# Shaping a minibinder for a type III secretion chaperone

How does a small protein cover a patch of nonpolar side chains while accommodating the charged groups around it? This site on a type III secretion system chaperone from Sulfidibacter corallicola poses that problem, with isoleucine, alanine, valine and proline lying among acidic and basic residues.

Target sequence: MKATEKLNSWLISIGTDVGLALALNQNGICAVKREEGPPLILEADDDDPNLSMISPLVDLSRYSRTERRRLLETSLQMNHVGGLAEIGMLALDEAEDRLLLTWSMPLALLDEPKLAETMDALLRLAQTLKAGYESDFTAEREASAQHPPPEFPPLPGMFA

Starting binder, 74 residues: SRRKRLIRRLIIKILLRAAELFDDVHLFEADFDEDDDDDDDLDDITVRVKVRTDDGTYILELDGDGNLSVELID

Predicted complex (target, then binder):
């Protein structure tokens, strides 16, 4: 049995257990999303001994240069020993200017229970990381609003 | 490969758009058209996701130019 066929059978079984239709598509990609938190994308190839998972955390292009720099610095600190409980790594997708949570392991080291446990852990970690990043900047933006720049005129559509 | 990475980015984009549009997304089927012969050109790749939500089943489609379409199909 090919490695991706075995992986696919585990995904189908896991999906059945939680009421989801999980399966690899023709390119070896599977995606799952819970009600809250970012999606988790799995990628496998018979020519690659590793299973990879990624989760998009933050679109850095939505932040100021100062906020973006701080986000990247925090992410590097969290990659430092023990920062992520050794589950995964934070990475920059430069083309999309996006922070990712990434994970990889040889397929030969996996079985269905380990796959399910890892997927659950990554989904939970990604949700926590995304919420933490967004909360930090929300509090900072609220503090800045208490010391606002020069007053802006009211919006013209007050009746709407 | 570069093509595989670019397909992954499009899938991420469309899933993020689905998460913005729907409160509960619990079934993903993703596909794409491989009708282009140029591995360096994303403009010919279209990613399609069938998404089951509490409100119904939708097809979301994202092309290489970034155009998103959404259709309810039940």
């Amino acid at each position: 049995m090919k490695a991706t066929e075995k992986l696919n059978s585990w995904l189908i079984s896991i999906g059945t257990d939680v009421g989801l239709a999980l399966a690899l598509n023709q390119n070896g990609i599977c995606a799952v999303k819970r009600e809250e938190g970012p999606p988790l994308i799995l990628e496998a190839d018979d020519d690659d001994p590793n299973l990879s998972m990624i989760s998009p955390l933050v679109d850095l292009s939505r932040y100021s240069r100062t906020e973006r720099r701080r986000l990247l610095e925090t992410s590097l600190q969290m990659n430092h020993v023990g920062g992520l409980a050794e589950i995964g790594m934070l990475a920059l997708d430069e083309a999309e200017d996006r922070l990712l949570l990434t994970w990889s392991m040889p397929l030969a080291l996996l079985d269905e229970p380990k796959l399910a446990e890892t997927m659950d852990a990554l989904l939970r970690l990604a949700q926590t990381l995304k919420a933490g990043y967004e909360s930090d900047f929300t509090a900072e933006r609220e503090a800045s609003a208490q010391h606002p720049p020069p007053e802006f005129p009211p919006l013209p559509g007050m009746f709407a | 490969s570069r093509r595989k990475r670019l397909i992954r980015r499009l899938i991420i984009k469309i899933l993020l758009r689905a998460a913005e549009l729907f409160d509960d997304v619990h079934l993903f089927e993703a596909d794409f058209d491989e009708d282009d012969d140029d591995d360096d050109d994303l403009d010919d790749i279209t990613v399609r996701v069938k998404v089951r939500t509490d409100d119904g089943t939708y097809i979301l489609e994202l092309d290489g130019d970034g155009n998103l379409s959404v259709e309810l199909i039940d």

All structures and binding outcomes here are predictions, with no measurements behind them.

Initially, Lys4, Arg8, Arg9 and Lys13 on the binder's first helix form salt bridges with the target, while its Ile11, Ile12, Leu15 and Leu16 meet nonpolar residues. Each step edits the best design so far, called the parent, and is compared with it.

## The first strand and its surroundings

What does A30L do in the binder's first strand? Predicted binding is about the same, and the parent stays. Ala30 grazes target Asn25, whereas leucine rests against target Ala31, a contact that brings no evident gain.

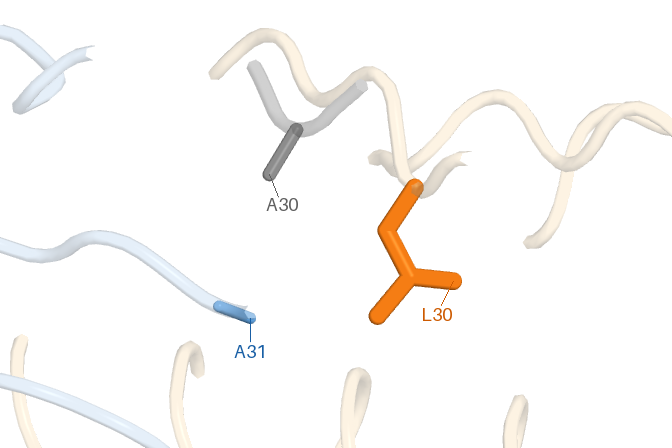
A30L near target Ala31, with the old binder overlaid on the new pose, the old side chain gray, the new one orange and target residues blue. These views use one predicted model apiece and draw its polar contacts as dashes; the text goes by what most predictions agree on, which may be fewer bonds.

How does E20D in the first helix fare together with H26T and F28I in the strand? The combination is favored by the calculation and becomes the parent. Binder position 20 has no stable contact either way. Thr26 brushes more of the target than histidine does, and Ile28 gives up phenylalanine's packing on target Lys33. The pose shifts and binder Phe22 gains a backbone hydrogen bond to that lysine, but no single edit can take the credit.

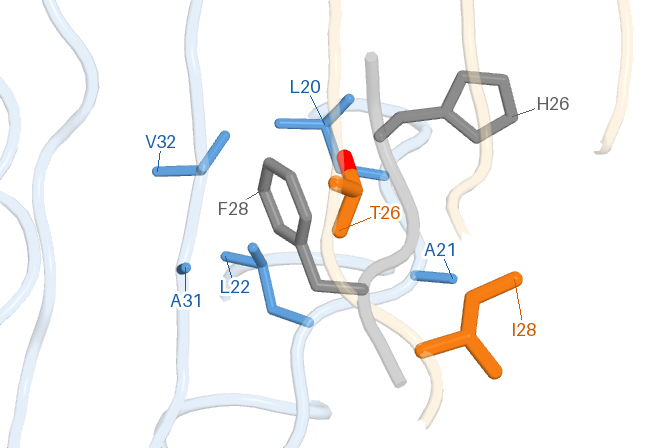
H26T and F28I with target Leu20, Ala21, Leu22, Ala31 and Val32, the old binder overlaid on the new pose.

What follows from L27A in the same strand? It is expected to hurt and is dropped. Leu27 packs against target Ala31 and shares a backbone hydrogen bond with it. Alanine, in a shifted pose, only skims target Leu20 and Lys33, suggesting that the larger side chain helps hold the backbones together.

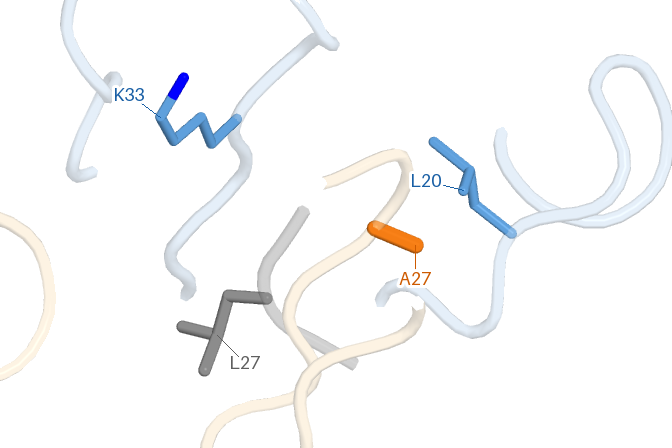
L27A with target Leu20 and Lys33, the old binder overlaid on the new pose.

## The helix face, loop and strand

Does I11L in the first helix matter? Yes, the variant is a better predicted binder and becomes the parent. Ile11 lies against target Ile29, while leucine meets target Ala31 and Ile41. The pose adjusts, with binder Lys4 gaining contacts to target Ile29 and the Ala44 backbone, though some packing farther along the helix is lost. Moving the side chain's branch outward may suit this nonpolar surface.

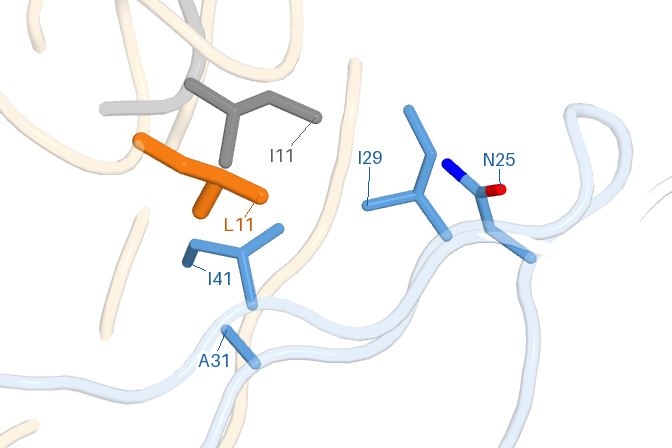
I11L with target Asn25, Ile29, Ala31 and Ile41.

What about V25Q, in the loop before the strand? It is strongly disfavored by the calculation, so valine stays. The backbone hydrogen bond from Val25 to target Lys33 disappears, and glutamine merely grazes target Glu35. Binder Leu27 also loses its packing on target Ala31 and Val32, so the disturbance seems to spread into the strand.

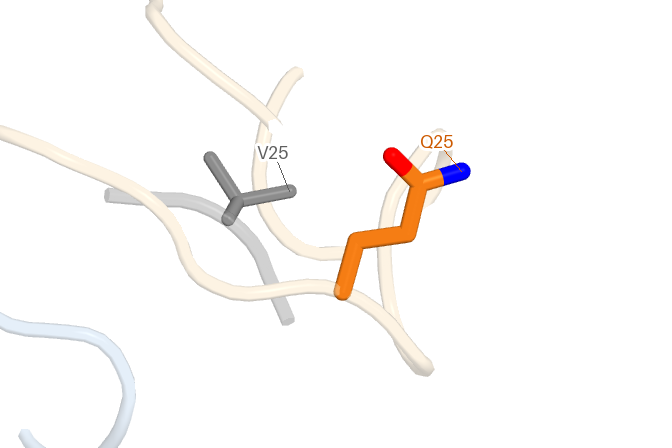
V25Q, with the old binder overlaid on the new pose.

How does the strand respond to L27E? The result is a far poorer predicted binder and is discarded. In this parent, Leu27 covers target Ala31, Val32 and Lys33 and pairs with the Lys33 backbone. Glutamate keeps none of this as the pose shifts, probably because a carboxylate is costly to bury there.

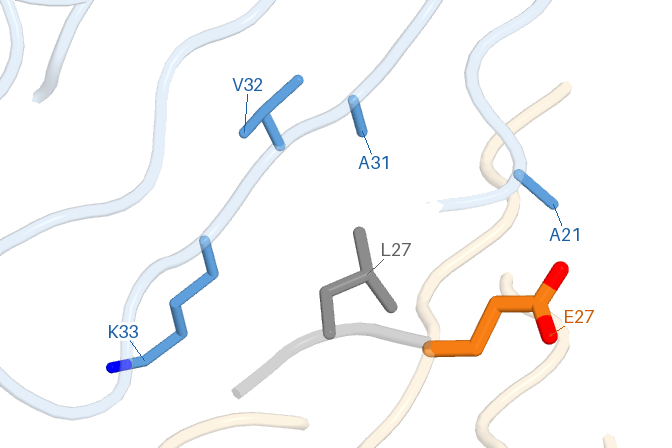
L27E with target Ala21, Ala31, Val32 and Lys33.

What does R9Q do on the helix? The calculation is essentially indifferent, and arginine stays. Glutamine loses the salt bridge to target Glu96 but still lies against it and adds a hydrogen bond to target Asp93. One polar interaction appears to substitute for another.

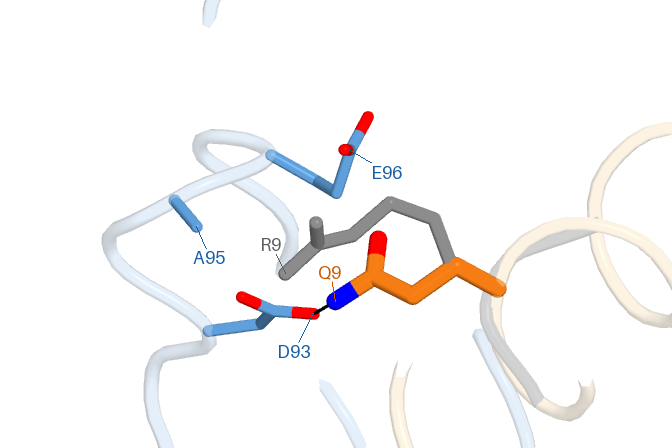
R9Q with target Asp93, Ala95 and Glu96.

What happens when I28F returns the strand's original residue? The edit is computed to be very unfavorable and is dropped. Ile28 only brushes target Ala21, and phenylalanine finds no stable contact. The pose moves, and binder Lys4 loses its salt bridge to target Asp45. This reversal suggests that F28I contributes to the earlier combined gain.

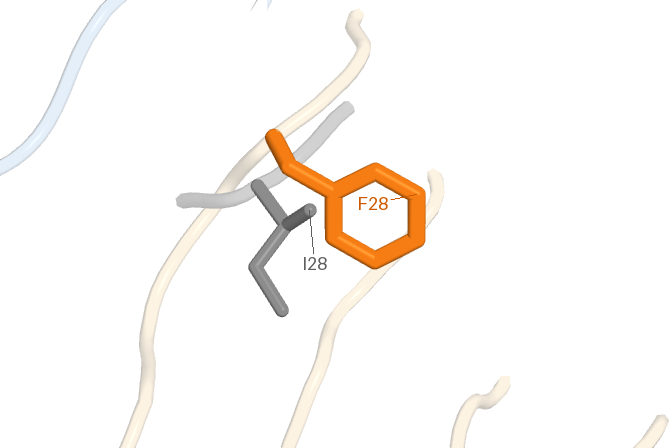
I28F in the binder's first strand.

How does L15I fare on the helix? It is expected to hurt greatly, so leucine remains. Leu15 touches target Lys33 and Pro39, whereas isoleucine keeps only Pro39, and binder Leu11 comes off target Ala31. Branching beside the backbone may change how the helix sits, even at equal size.

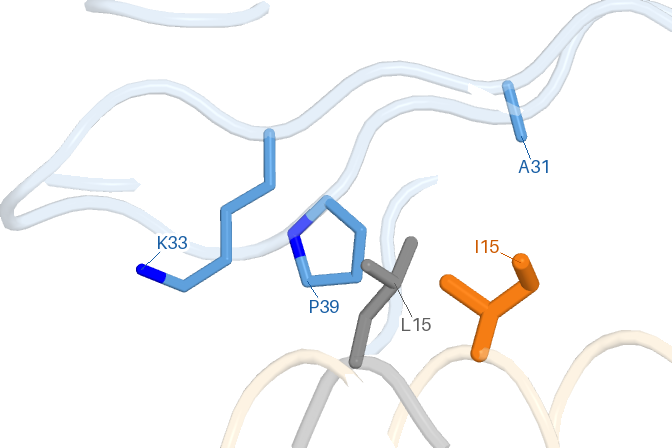
L15I with target Ala31, Lys33 and Pro39.

And I28A in the strand? The calculation strongly disfavors it, and the parent stands. Alanine lightly touches target Ala21, Leu22 and Ala31, while binder Lys4 and Ile7 lose packing. Ile28's own faint contact does not explain so large an effect.

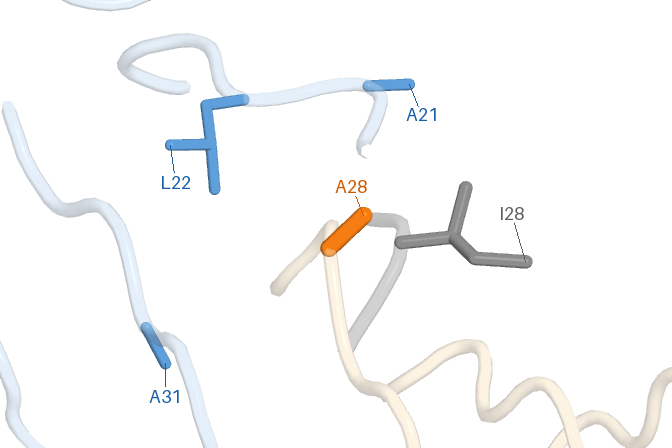
I28A with target Ala21, Leu22 and Ala31, the old binder overlaid on the new pose.

What comes of L11H and I12V in the helix, with T26E in the strand? They give a far poorer predicted binder, which is set aside. In the parent, Leu11 meets target Ala31 and Ile41, Ile12 meets target Ile41, Pro56 and Arg98, and Thr26 hydrogen-bonds to the target's Glu35 backbone. The variant cannot be placed reliably. Lost nonpolar packing is a plausible cause, but the edits cannot be separated.

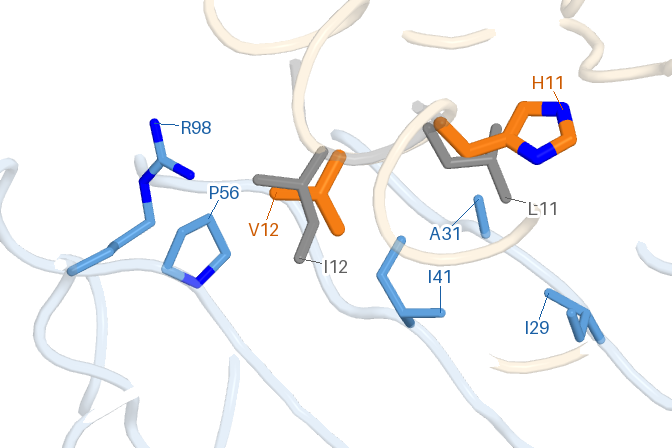
I12V and L11H overlaid on the parent's pose, with target Ile29, Ala31, Ile41, Pro56 and Arg98.

Does V25A in the loop make a difference? It is computed to be unfavorable and is not kept. The backbone hydrogen bond to target Lys33 survives, so the contacts leave the loss unexplained. Since glutamine also fares poorly, valine may help shape the loop.

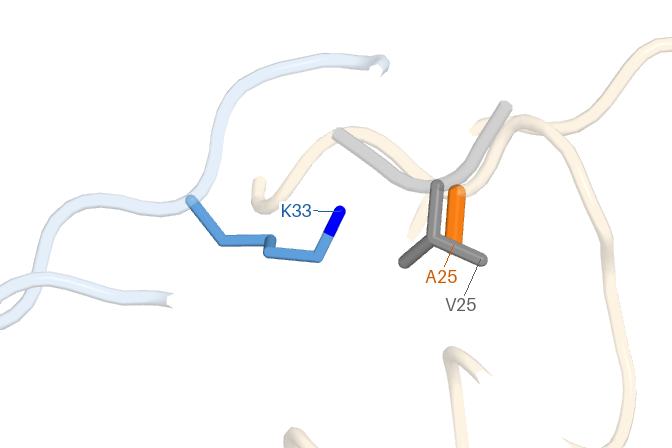
V25A with target Lys33.

## The strand's ends and the neighboring helix

What does F32I do farther along the strand? It is expected to help, and the variant becomes the parent. Phe32 packs against target Asn25 and Ile29, while isoleucine retains only Asn25. No added contact accounts for the gain, although the smaller side chain may fit more easily.

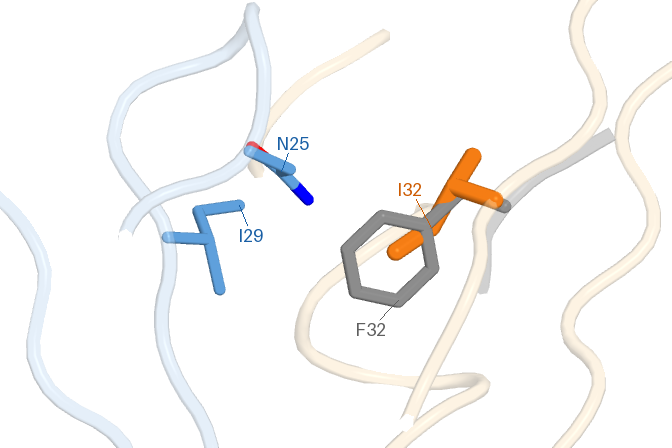
F32I with target Asn25 and Ile29.

How do L11R in the helix, D24E in the loop and I28W in the strand combine? They are heavily disfavored by the calculation and are discarded. The parent's Leu11 rests on target Ala31, its Asp24 on target Glu35, and its Ile28 now shares a backbone hydrogen bond with target Ala21. The variant has no dependable pose. Charge on the nonpolar face or bulk in the strand could be responsible, but neither is isolated.

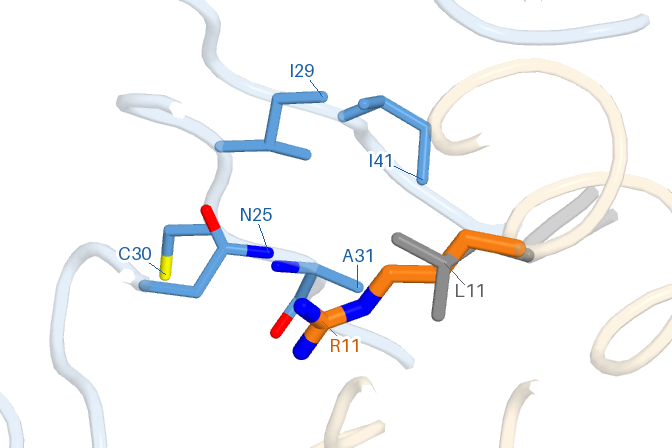
L11R overlaid on the parent's pose, with target Asn25, Ile29, Cys30, Ala31 and Ile41.

What is the effect of L16E on the helix? Predicted binding hardly changes, and leucine stays. Packing on target Pro56 gives way to a salt bridge with target Arg98, while binder Lys13 loses its bridge to target Glu96. The gains and losses may roughly cancel.

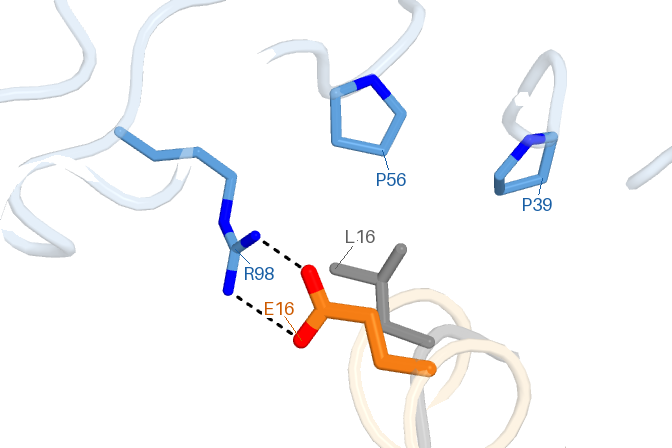
L16E with target Pro39, Pro56 and Arg98.

What about I32Q in the strand, with D24K and E34Y in the flanking loops? The set is computed to be unfavorable and is dropped. Lys24, like aspartate, lies against target Glu35, forming no salt bridge despite its opposite charge. Gln32 trades packing on target Asn25 for a hydrogen bond to target Asn27, while Tyr34 loses glutamate's bond to that residue. Binder Leu11 and Leu15 also lose packing, and no one edit can be blamed.

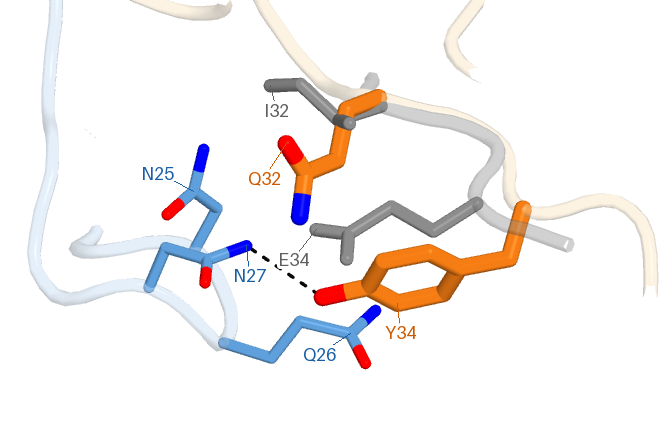
I32Q and E34Y with target Asn25, Gln26 and Asn27.

How does D23P fare in the loop before the strand? It is expected to hurt badly, and aspartate stays. Asp23 has no stable target contact, and proline only skims target Lys33 and Glu35. Yet binder Lys4, Leu11 and Leu15 each lose a packing partner, so proline's restricted backbone may alter how helix and strand sit together.

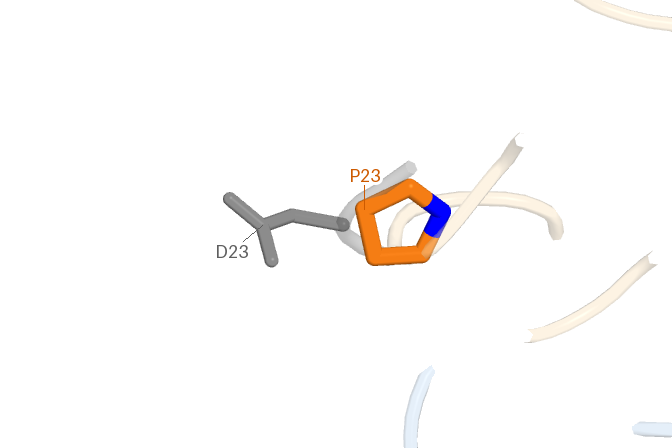
D23P, with the old binder overlaid on the new pose.

## The whole interface

The best design carries I11L, E20D, H26T, F28I and F32I. It is a far better predicted binder than the start, with a confidently modelled interface.

Its sequence: SRRKRLIRRLLIKILLRAADLFDDVTLIEADIDEDDDDDDDLDDITVRVKVRTDDGTYILELDGDGNLSVELID

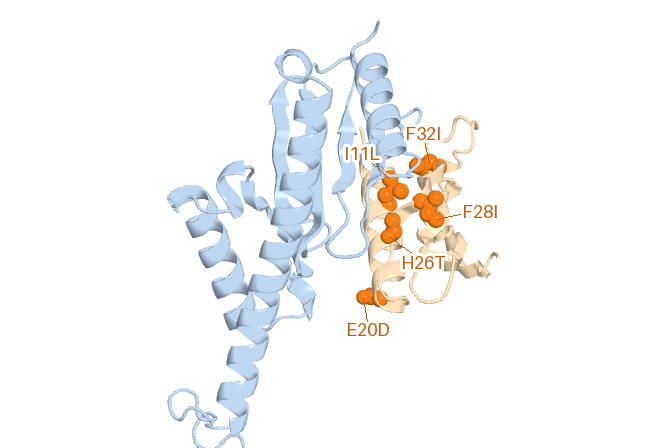
The final complex, with the target pale blue, the binder pale orange and side chains that differ from the start as orange spheres.

On the binder's helix, the predictions favor precisely shaped aliphatic side chains: Leu11 on target Ala31, Ile12 on target Ile41 and Pro56, and Leu15 on target Lys33 and Pro39. Basic residues surround them, with binder Lys4 and Arg8 pairing with target Asp45 and Glu43, and binder Arg9 and Lys13 with target Glu96. Binder positions 9 and 16 tolerate glutamine and glutamate respectively, each finding a polar partner.

In the binder's loop and strand, the predictions favor Val25 and Leu27, whose backbones bond to target Lys33, and isoleucine over phenylalanine at 28 and 32. They disfavor proline at 23, alanine or glutamine at 25, alanine or glutamate at 27 and alanine at 28, as well as isoleucine at 15 on the helix.